The target is the DUF1456 domain-containing protein from Planctobacterium marinum.

Target sequence: MLLNDIFRRLRFALSLDNKATIAVFKLVDHDLDEEYLMNMMKKEDESGFLPCRDKTLCLFLDGLIVKNRGKQEGGPAPGLMAGQRLSNNDILRKIKIAQSYQQEDMMKILQLANFKIGKSELSALFRKPDHRSYRACGDQLLRNFLQGMVKKHRPDARTS

Starting binder: GLAEFLMRLAEEFVPANPGNEPISRERFLRELARSGYSEEEDRIAPELFRLILKNQFGVPLEQ

Structure prediction before any mutation:
């Protein structure tokens, strides 16, 4: 799954238009051109497509944390180091922080997308990577989580 | 494809570029010409490269 897809789905779930999205980047002192943003929203085979990079998605998620929780001394980190990758676990953790979701909220979100998860399996996603019980977040889990967010935040767009 | 080429080119040019000096347009066009992209891709590539440089690295392309 491309980071462009994750970014696009987050924007849709949270109803963030271009102006609001650019304002989120500004909260972490990043100036994002609207044309650059529109190019990241294109399909991979469209003329003018630009890939969303790990640093860019990280800045967006850290900006969402600032937007929803305010600036904190231990809040948004300086961003990714050179060569550092943003894992699906990192993405999920930053979403959880930004939205102030509890574990119960996370489970309900996944259930909205017909994805069942146990408490121990969910907790394993948030452990440090060197932990014995650490579980890598797969693309399917993250995709279903984002779909659950759409159903949670835009209920009129999805009827059962 | 074109976007990955331009990203890679920016990653090569920016560390080799002193300070915040504009990236050489002539050097960029020389590399683009060697890559054999279509006429349409060649037409859009300079603006895409400028946007990458500005938004990812905070440096300008020479005018």
């Amino acid at each position: 799954m491309l980071l462009n897809d994750i970014f696009r789905r987050l924007r849709f779930a949270l109803s963030l238009d271009n102006k609001a999205t650019i304002a989120v980047f500004k909260l972490v002192d990043h100036d994002l051109d609207e044309e650059y943003l529109m190019n990241m929203m294109k399909k991979e085979d469209e003329s003018g497509f630009l890939p969303c990079r790990d640093k860019t998605l990280c800045l967006f998620l850290d900006g969402l944390i600032v937007k929803n929780r305010g600036k904190q001394e231990g809040g948004p980190a300086p961003g990714l180091m050179a060569g550092q990758r943003l894992s699906n676990n990192d993405i999920l953790r930053k979403i959880k922080i930004a939205q102030s979701y509890q574990q119960e909220d996370m489970m309900k979100i996944l259930q909205l997308a017909n994805f069942k998860i146990g408490k121990s399996e969910l907790s394993a996603l948030f452990r440090k990577p060197d932990h014995r019980s650490y579980r890598a977040c797969g693309d399917q889990l993250l995709r279903n989580f984002l779909q659950g967010m759409v159903k949670k935040h835009r209920p009129d767009a999805r009827t059962s | 494809g074109l976007a990955e080429f331009l990203m890679r080119l920016a990653e090569e040019f920016v560390p080799a570029n002193p300070g915040n000096e504009p990236i050489s347009r002539e050097r960029f066009l020389r590399e683009l010409a060697r890559s054999g992209y279509s006429e349409e891709e060649d037409r859009i590539a300079p603006e895409l490269f400028r946007l990458i440089l500005k938004n990812q690295f905070g440096v300008p392309l020479e005018q």

Every structure and binding effect here is a computed prediction and may be mistaken.

Problem: What does L51V/I52V, in the binder's third helix, do to the starting design?

Solution: It is far inferior by the score, and no reliable complex is predicted. In the parent, L51 rests against the target's D33 and E35, and I52 against target L50. Valine keeps the hydrophobic character but is shorter, so lost reach is a plausible cause, though either substitution could be responsible.

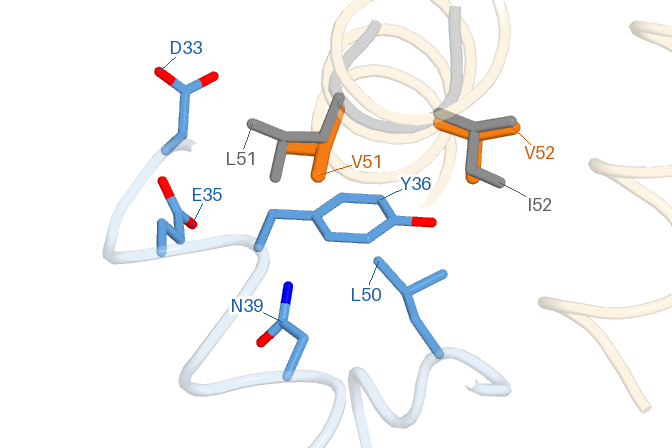
L51V/I52V overlaid on the parent's pose near target D33, E35 and L50, with old side chains gray, new ones orange and target residues blue. Dashes in these pictures mark polar contacts in a single prediction; only those that persist from model to model count as bonds in the text.

Problem: How does E4L/N55L, spanning the first and third helices, compare with the parent?

Solution: By the score it is far inferior. The binder's E4 has no consistent partner, but N55 hydrogen bonds to the side chain and backbone of target D33, packs against D33 and Y36, and bonds to target H30 through its own backbone. The variant has no dependable pose. Leucine cannot make side-chain hydrogen bonds, which makes N55L the likelier cause.

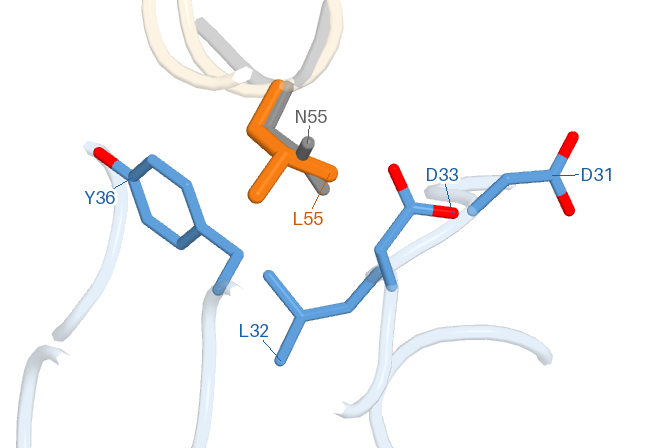
N55L overlaid on the parent's pose beside target L32, D33 and Y36.

Problem: What follows from Q56H alone, in the third helix?

Solution: The design is inferior by the score. The parent's Q56 hydrogen bonds to target Y36 and T56 and leans on the Y36 ring. Histidine is also polar, but its rigid ring may not reproduce those bonds. With the binder's placement now uncertain, that remains an inference.

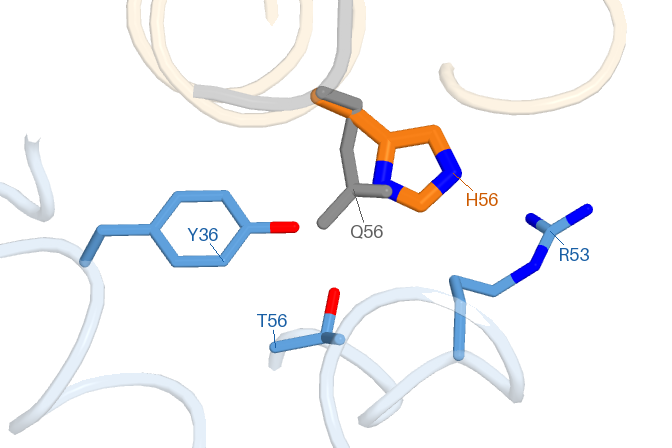
Q56H overlaid on the parent's pose with target Y36, R53 and T56.

Problem: What comes of D42Q, earlier in the third helix?

Solution: This design is far superior by the score and becomes the parent. Neither residue makes a steady contact with the target, so contacts do not explain the gain. Glutamine removes a negative charge and generally suits a helix better than aspartate, so the effect may lie within the binder.

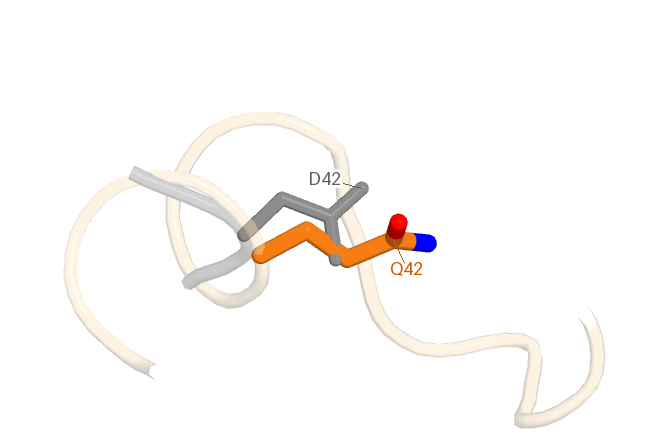
D42Q, with no target residue near enough to be drawn.

Problem: How does M7F/F13M fare in the first helix?

Solution: The pair is superior by the score, and both substitutions carry forward. The binder's F7 packs against target P51 and R53, as M7 did, while position 13 has no regular contact before or after. Binder A3 shifts from target F49 and L50 to P51. A flat aromatic ring may fit proline and arginine better than a flexible methionine, but F13M could also contribute.

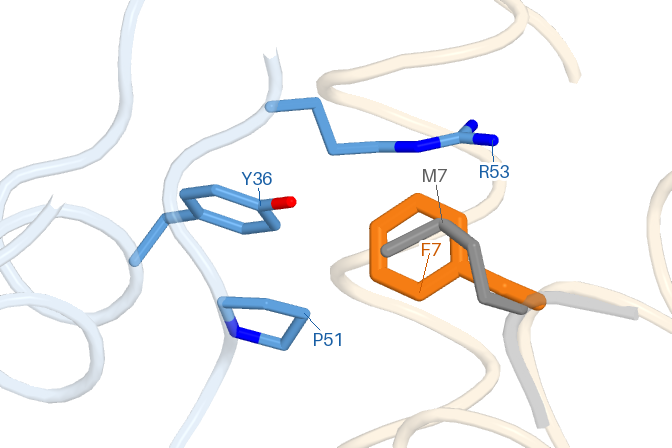
M7F beside target Y36, P51 and R53.

Problem: What is the effect of N55S in the third helix?

Solution: The score rates it far inferior. The parent's N55 hydrogen bonds to target H30 and D33 and packs against L32, D33 and Y36. Serine keeps only the Y36 contact, although binder L51 now touches target D33. Polarity alone seems insufficient: the site appears to need the length and geometry of asparagine's amide.

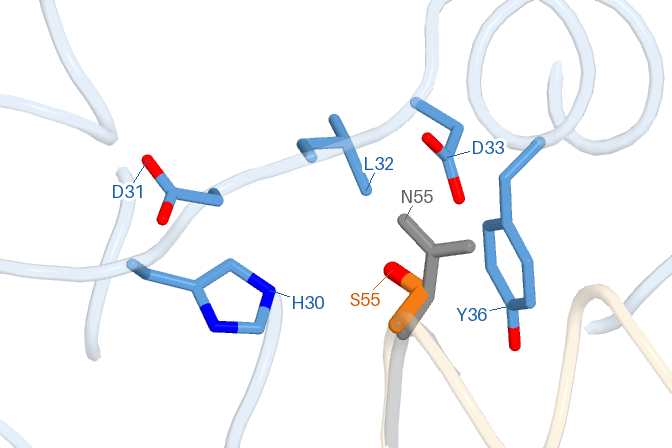
N55S among target H30, L32, D33 and Y36.

Problem: Where does L51H/N55F, one helical turn apart, leave the design?

Solution: It comes out far inferior by the score, without a trustworthy pose. Histidine replaces the binder leucine lying against target E35, and phenylalanine replaces the amide bonded to target D33. A bulky nonpolar ring probably suits that acidic loop residue poorly, though the two effects cannot be separated.

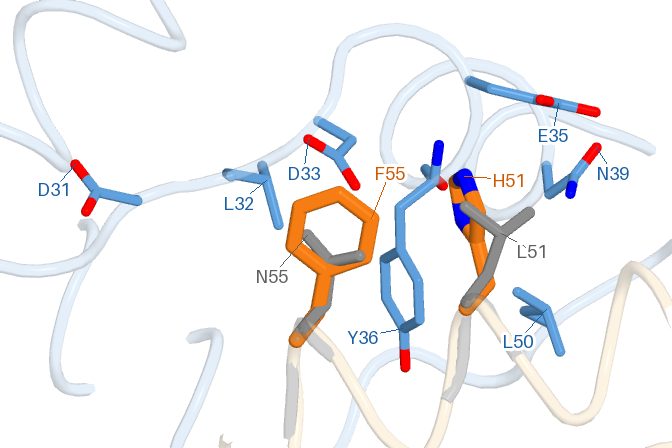
L51H/N55F overlaid on the parent's pose near target D33, E35 and Y36.

Problem: What happens with F7M/E47D/L48Y/N55S, in the first and third helices?

Solution: The combination is far inferior by the score, and no binding arrangement is predicted with confidence. F7M restores methionine opposite target P51 and R53, E47D keeps a negative charge where the parent's faces target E35, and L48Y enlarges the residue lying on target G48 and L50. N55S was very costly alone and may be enough to account for this result.

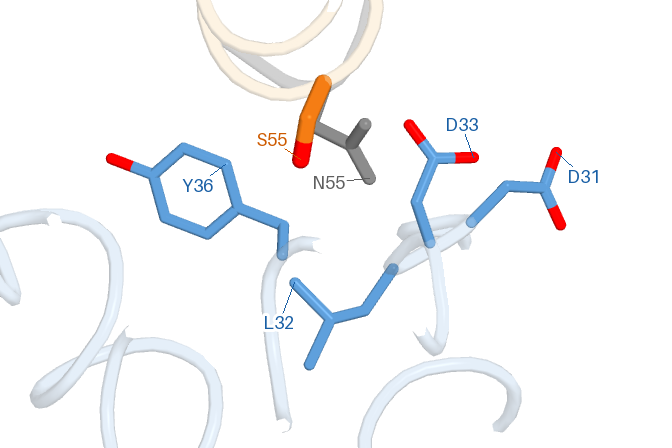
N55S with target L32, D33 and Y36.

Problem: How does the parent respond to F5W/I44E, in the same two helices?

Solution: The result is inferior by the score. The binder's I44 only grazes target S47 and G48, whereas E44 packs against S47 and hydrogen bonds to it and to the G48 backbone. Position 5 makes no steady contact either way, and binder A3 loses target P51. The new bonds may not repay the cost of stripping water from a charged group, or tryptophan may disturb the binder's own packing.

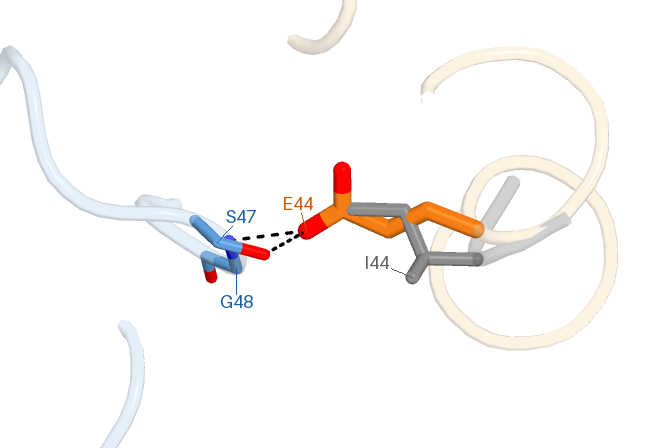
I44E next to target S47 and G48.

Problem: What does F7Y/E11K/L48M/I52A do, with two substitutions each in the first and third helices?

Solution: This variant is far inferior by the score and has no reliable pose. E11K puts a positive charge where the binder had a salt bridge to target R53, and F7Y adds a hydroxyl near target P51 and R53. L48M and I52A alter both residues that cover target L50. Charge repulsion and lost hydrophobic packing are both reasonable explanations, but neither is isolated.

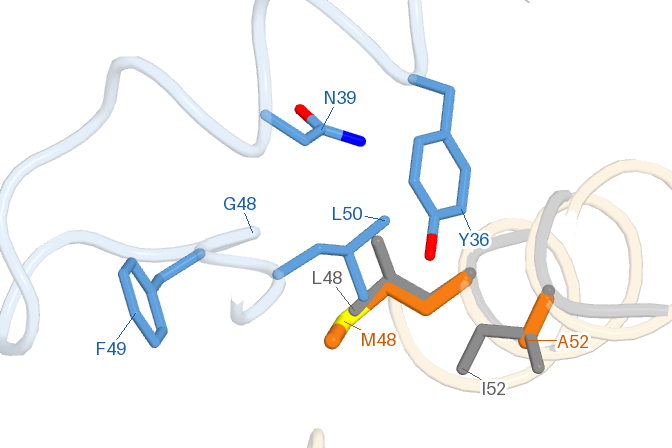
L48M/I52A overlaid on the parent's pose near target G48, F49 and L50.

Problem: How does A3G/R27A/E47N/Q56H, spread over all three helices, compare?

Solution: By the score it is superior, and all four substitutions pass into the new parent. The binder's E47 sat close to the like charge of target E35, and N47 makes a hydrogen bond there instead. H56 gives up glutamine's bonds to target Y36 and T56 and packs against target R53 and K55. G3 only brushes target F49, L50 and P51, while binder E4 now rests on P51, close to the similarly charged target E44. Position 27 has no steady contact in either form.

Relief of repulsion at E35 is an appealing explanation, but no substitution can take sole credit. Q56H was inferior alone in an earlier parent, so it either depends on context or is offset by the others.

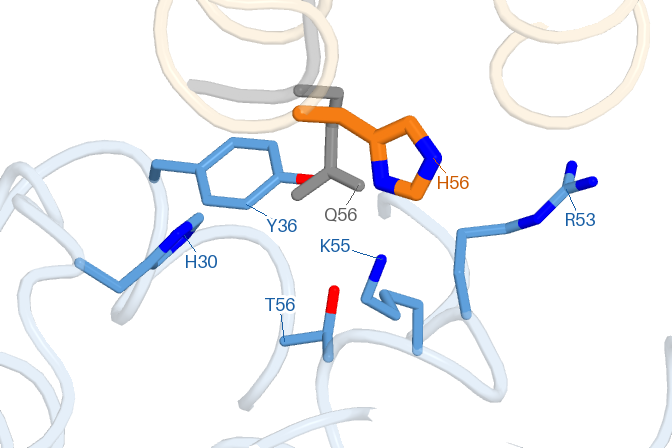
Q56H with target Y36, R53, K55 and T56.

Problem: What is the outcome of G3L/F7L/N47R/N55F, in the first and third helices?

Solution: It ranks far inferior by the score, with the binder's position unresolved. G3L adds bulk beside target F49, L50 and P51, and F7L removes the ring from target P51 and R53. Arginine at binder position 47 could in principle pair with target E35, but N55F again removes the amide that bonds to target D33, which may outweigh any such benefit.

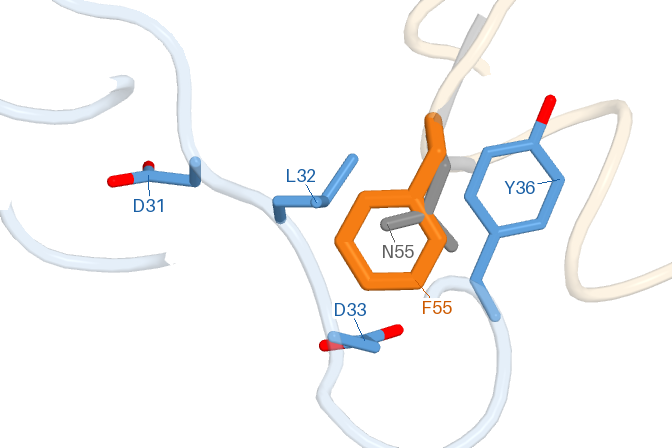
N55F overlaid on the parent's pose beside target L32, D33 and Y36.

Problem: What does L48F do by itself in the third helix?

Solution: The single substitution is far inferior by the score. Phenylalanine packs against target G48 and L50 just as leucine does, so the list of partners does not explain the drop. Presumably shape matters here, with leucine fitting this loop better than a larger, rigid ring.

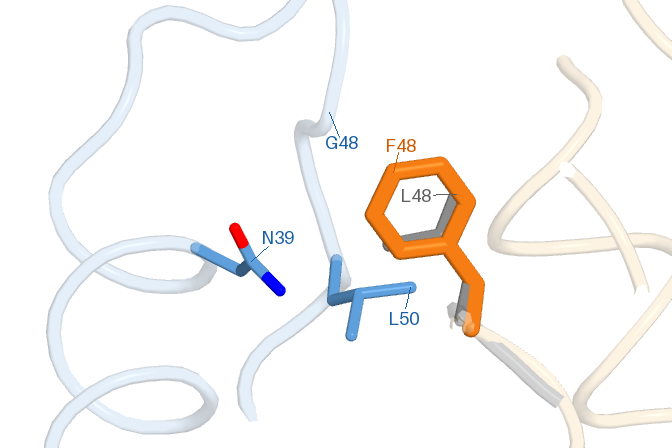
L48F beside target N39, G48 and L50.

Problem: And what of L48F/L51P, both in that helix?

Solution: This too is far inferior by the score, and now no convincing pose emerges. Besides the ring at position 48, the binder carries proline in place of the leucine touching target E35. Proline lacks the backbone NH that a helix relies on and may distort the turn leading to binder N55.

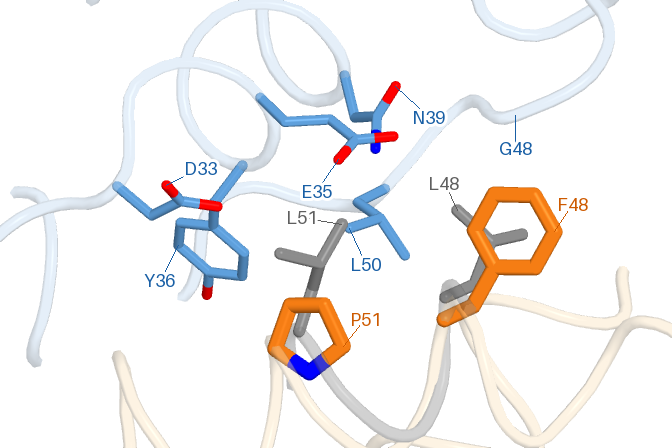
L48F/L51P near target E35, G48 and L50.

Problem: How does L48R/L51V fare at the same positions?

Solution: The score marks it as far inferior, and the predicted complex is unreliable. Arginine brings a charge to the nonpolar contact with target G48 and L50, while valine shortens the side chain facing target E35. Either change could loosen the helix's fit.

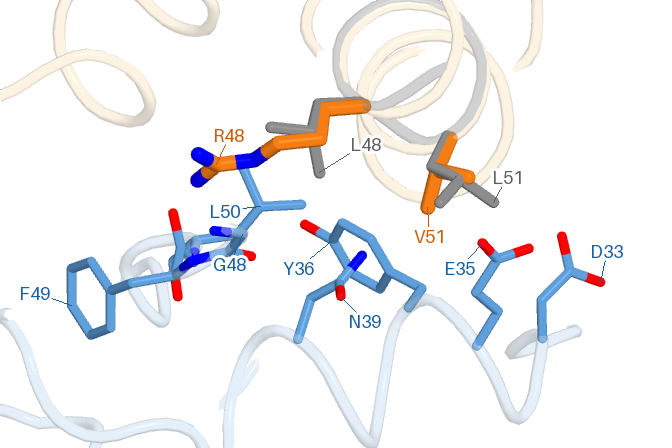
L48R/L51V overlaid on the parent's pose near target E35, G48 and L50.

Problem: What results from I44Y/N47Y in the third helix?

Solution: The design is inferior by the score. The binder's Y44 packs against target G48, which isoleucine hardly reached, and Y47 keeps a hydrogen bond to target E35 while also packing against it. These added contacts do not explain the decline, though the two large rings may fit awkwardly.

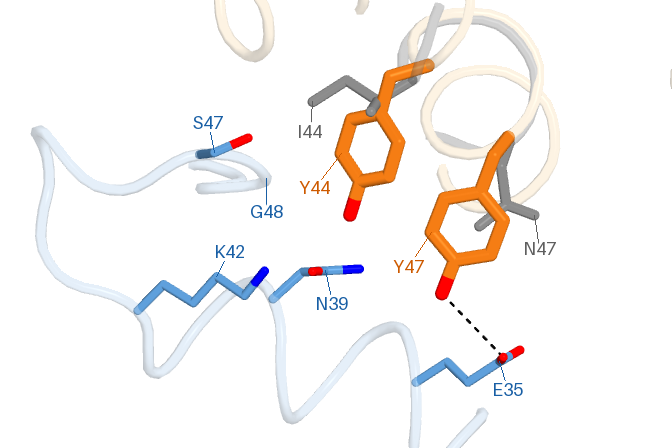
I44Y/N47Y near target E35, S47 and G48.

The best design overall carries A3G/M7F/F13M/R27A/D42Q/E47N/Q56H. It is far superior to the start by the score, and its interface is predicted with confidence.

Final binder: GLGEFLFRLAEEMVPANPGNEPISREAFLRELARSGYSEEEQRIAPNLFRLILKNHFGVPLEQ

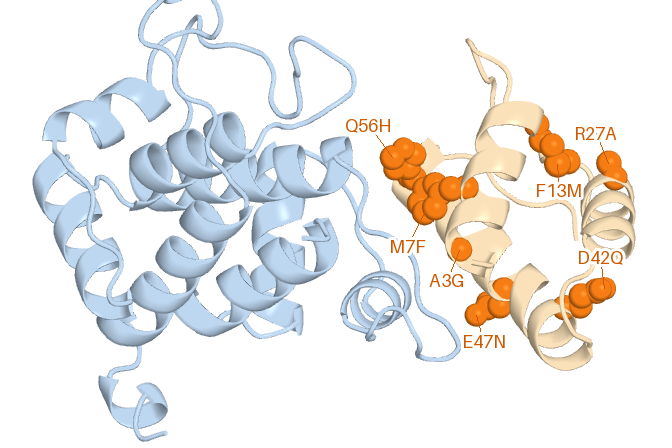
The whole final complex, with the target pale blue, the binder pale orange and side chains that differ from the start as orange spheres.

For this target, the predictions favor an interface carried mainly by the binder's third helix. Asparagine at 55 supplies hydrogen bonds to target H30 and D33, with K54 adding a salt bridge to D33. Leucine at 48 and isoleucine at 52 cover target L50, and leucine at 51 rests on target E35. In the first helix, F7 lies on target P51 and R53, and E11 pairs with R53. The clearest evidence is for N55 and L48, where single substitutions are very costly.

The predictions also favor glutamine over aspartate at binder position 42, away from the contacts. A neutral N47 facing target E35 and H56 against target R53 and K55 belong to the best design, but their support comes only from a combination.

The changes to avoid are replacing N55 and putting a ring at 48. Combinations that shorten 51 or 52, put proline in the third helix or reverse the charge at 11 also fare badly. Extra contacts around positions 44 and 47 are no guarantee of better predicted binding.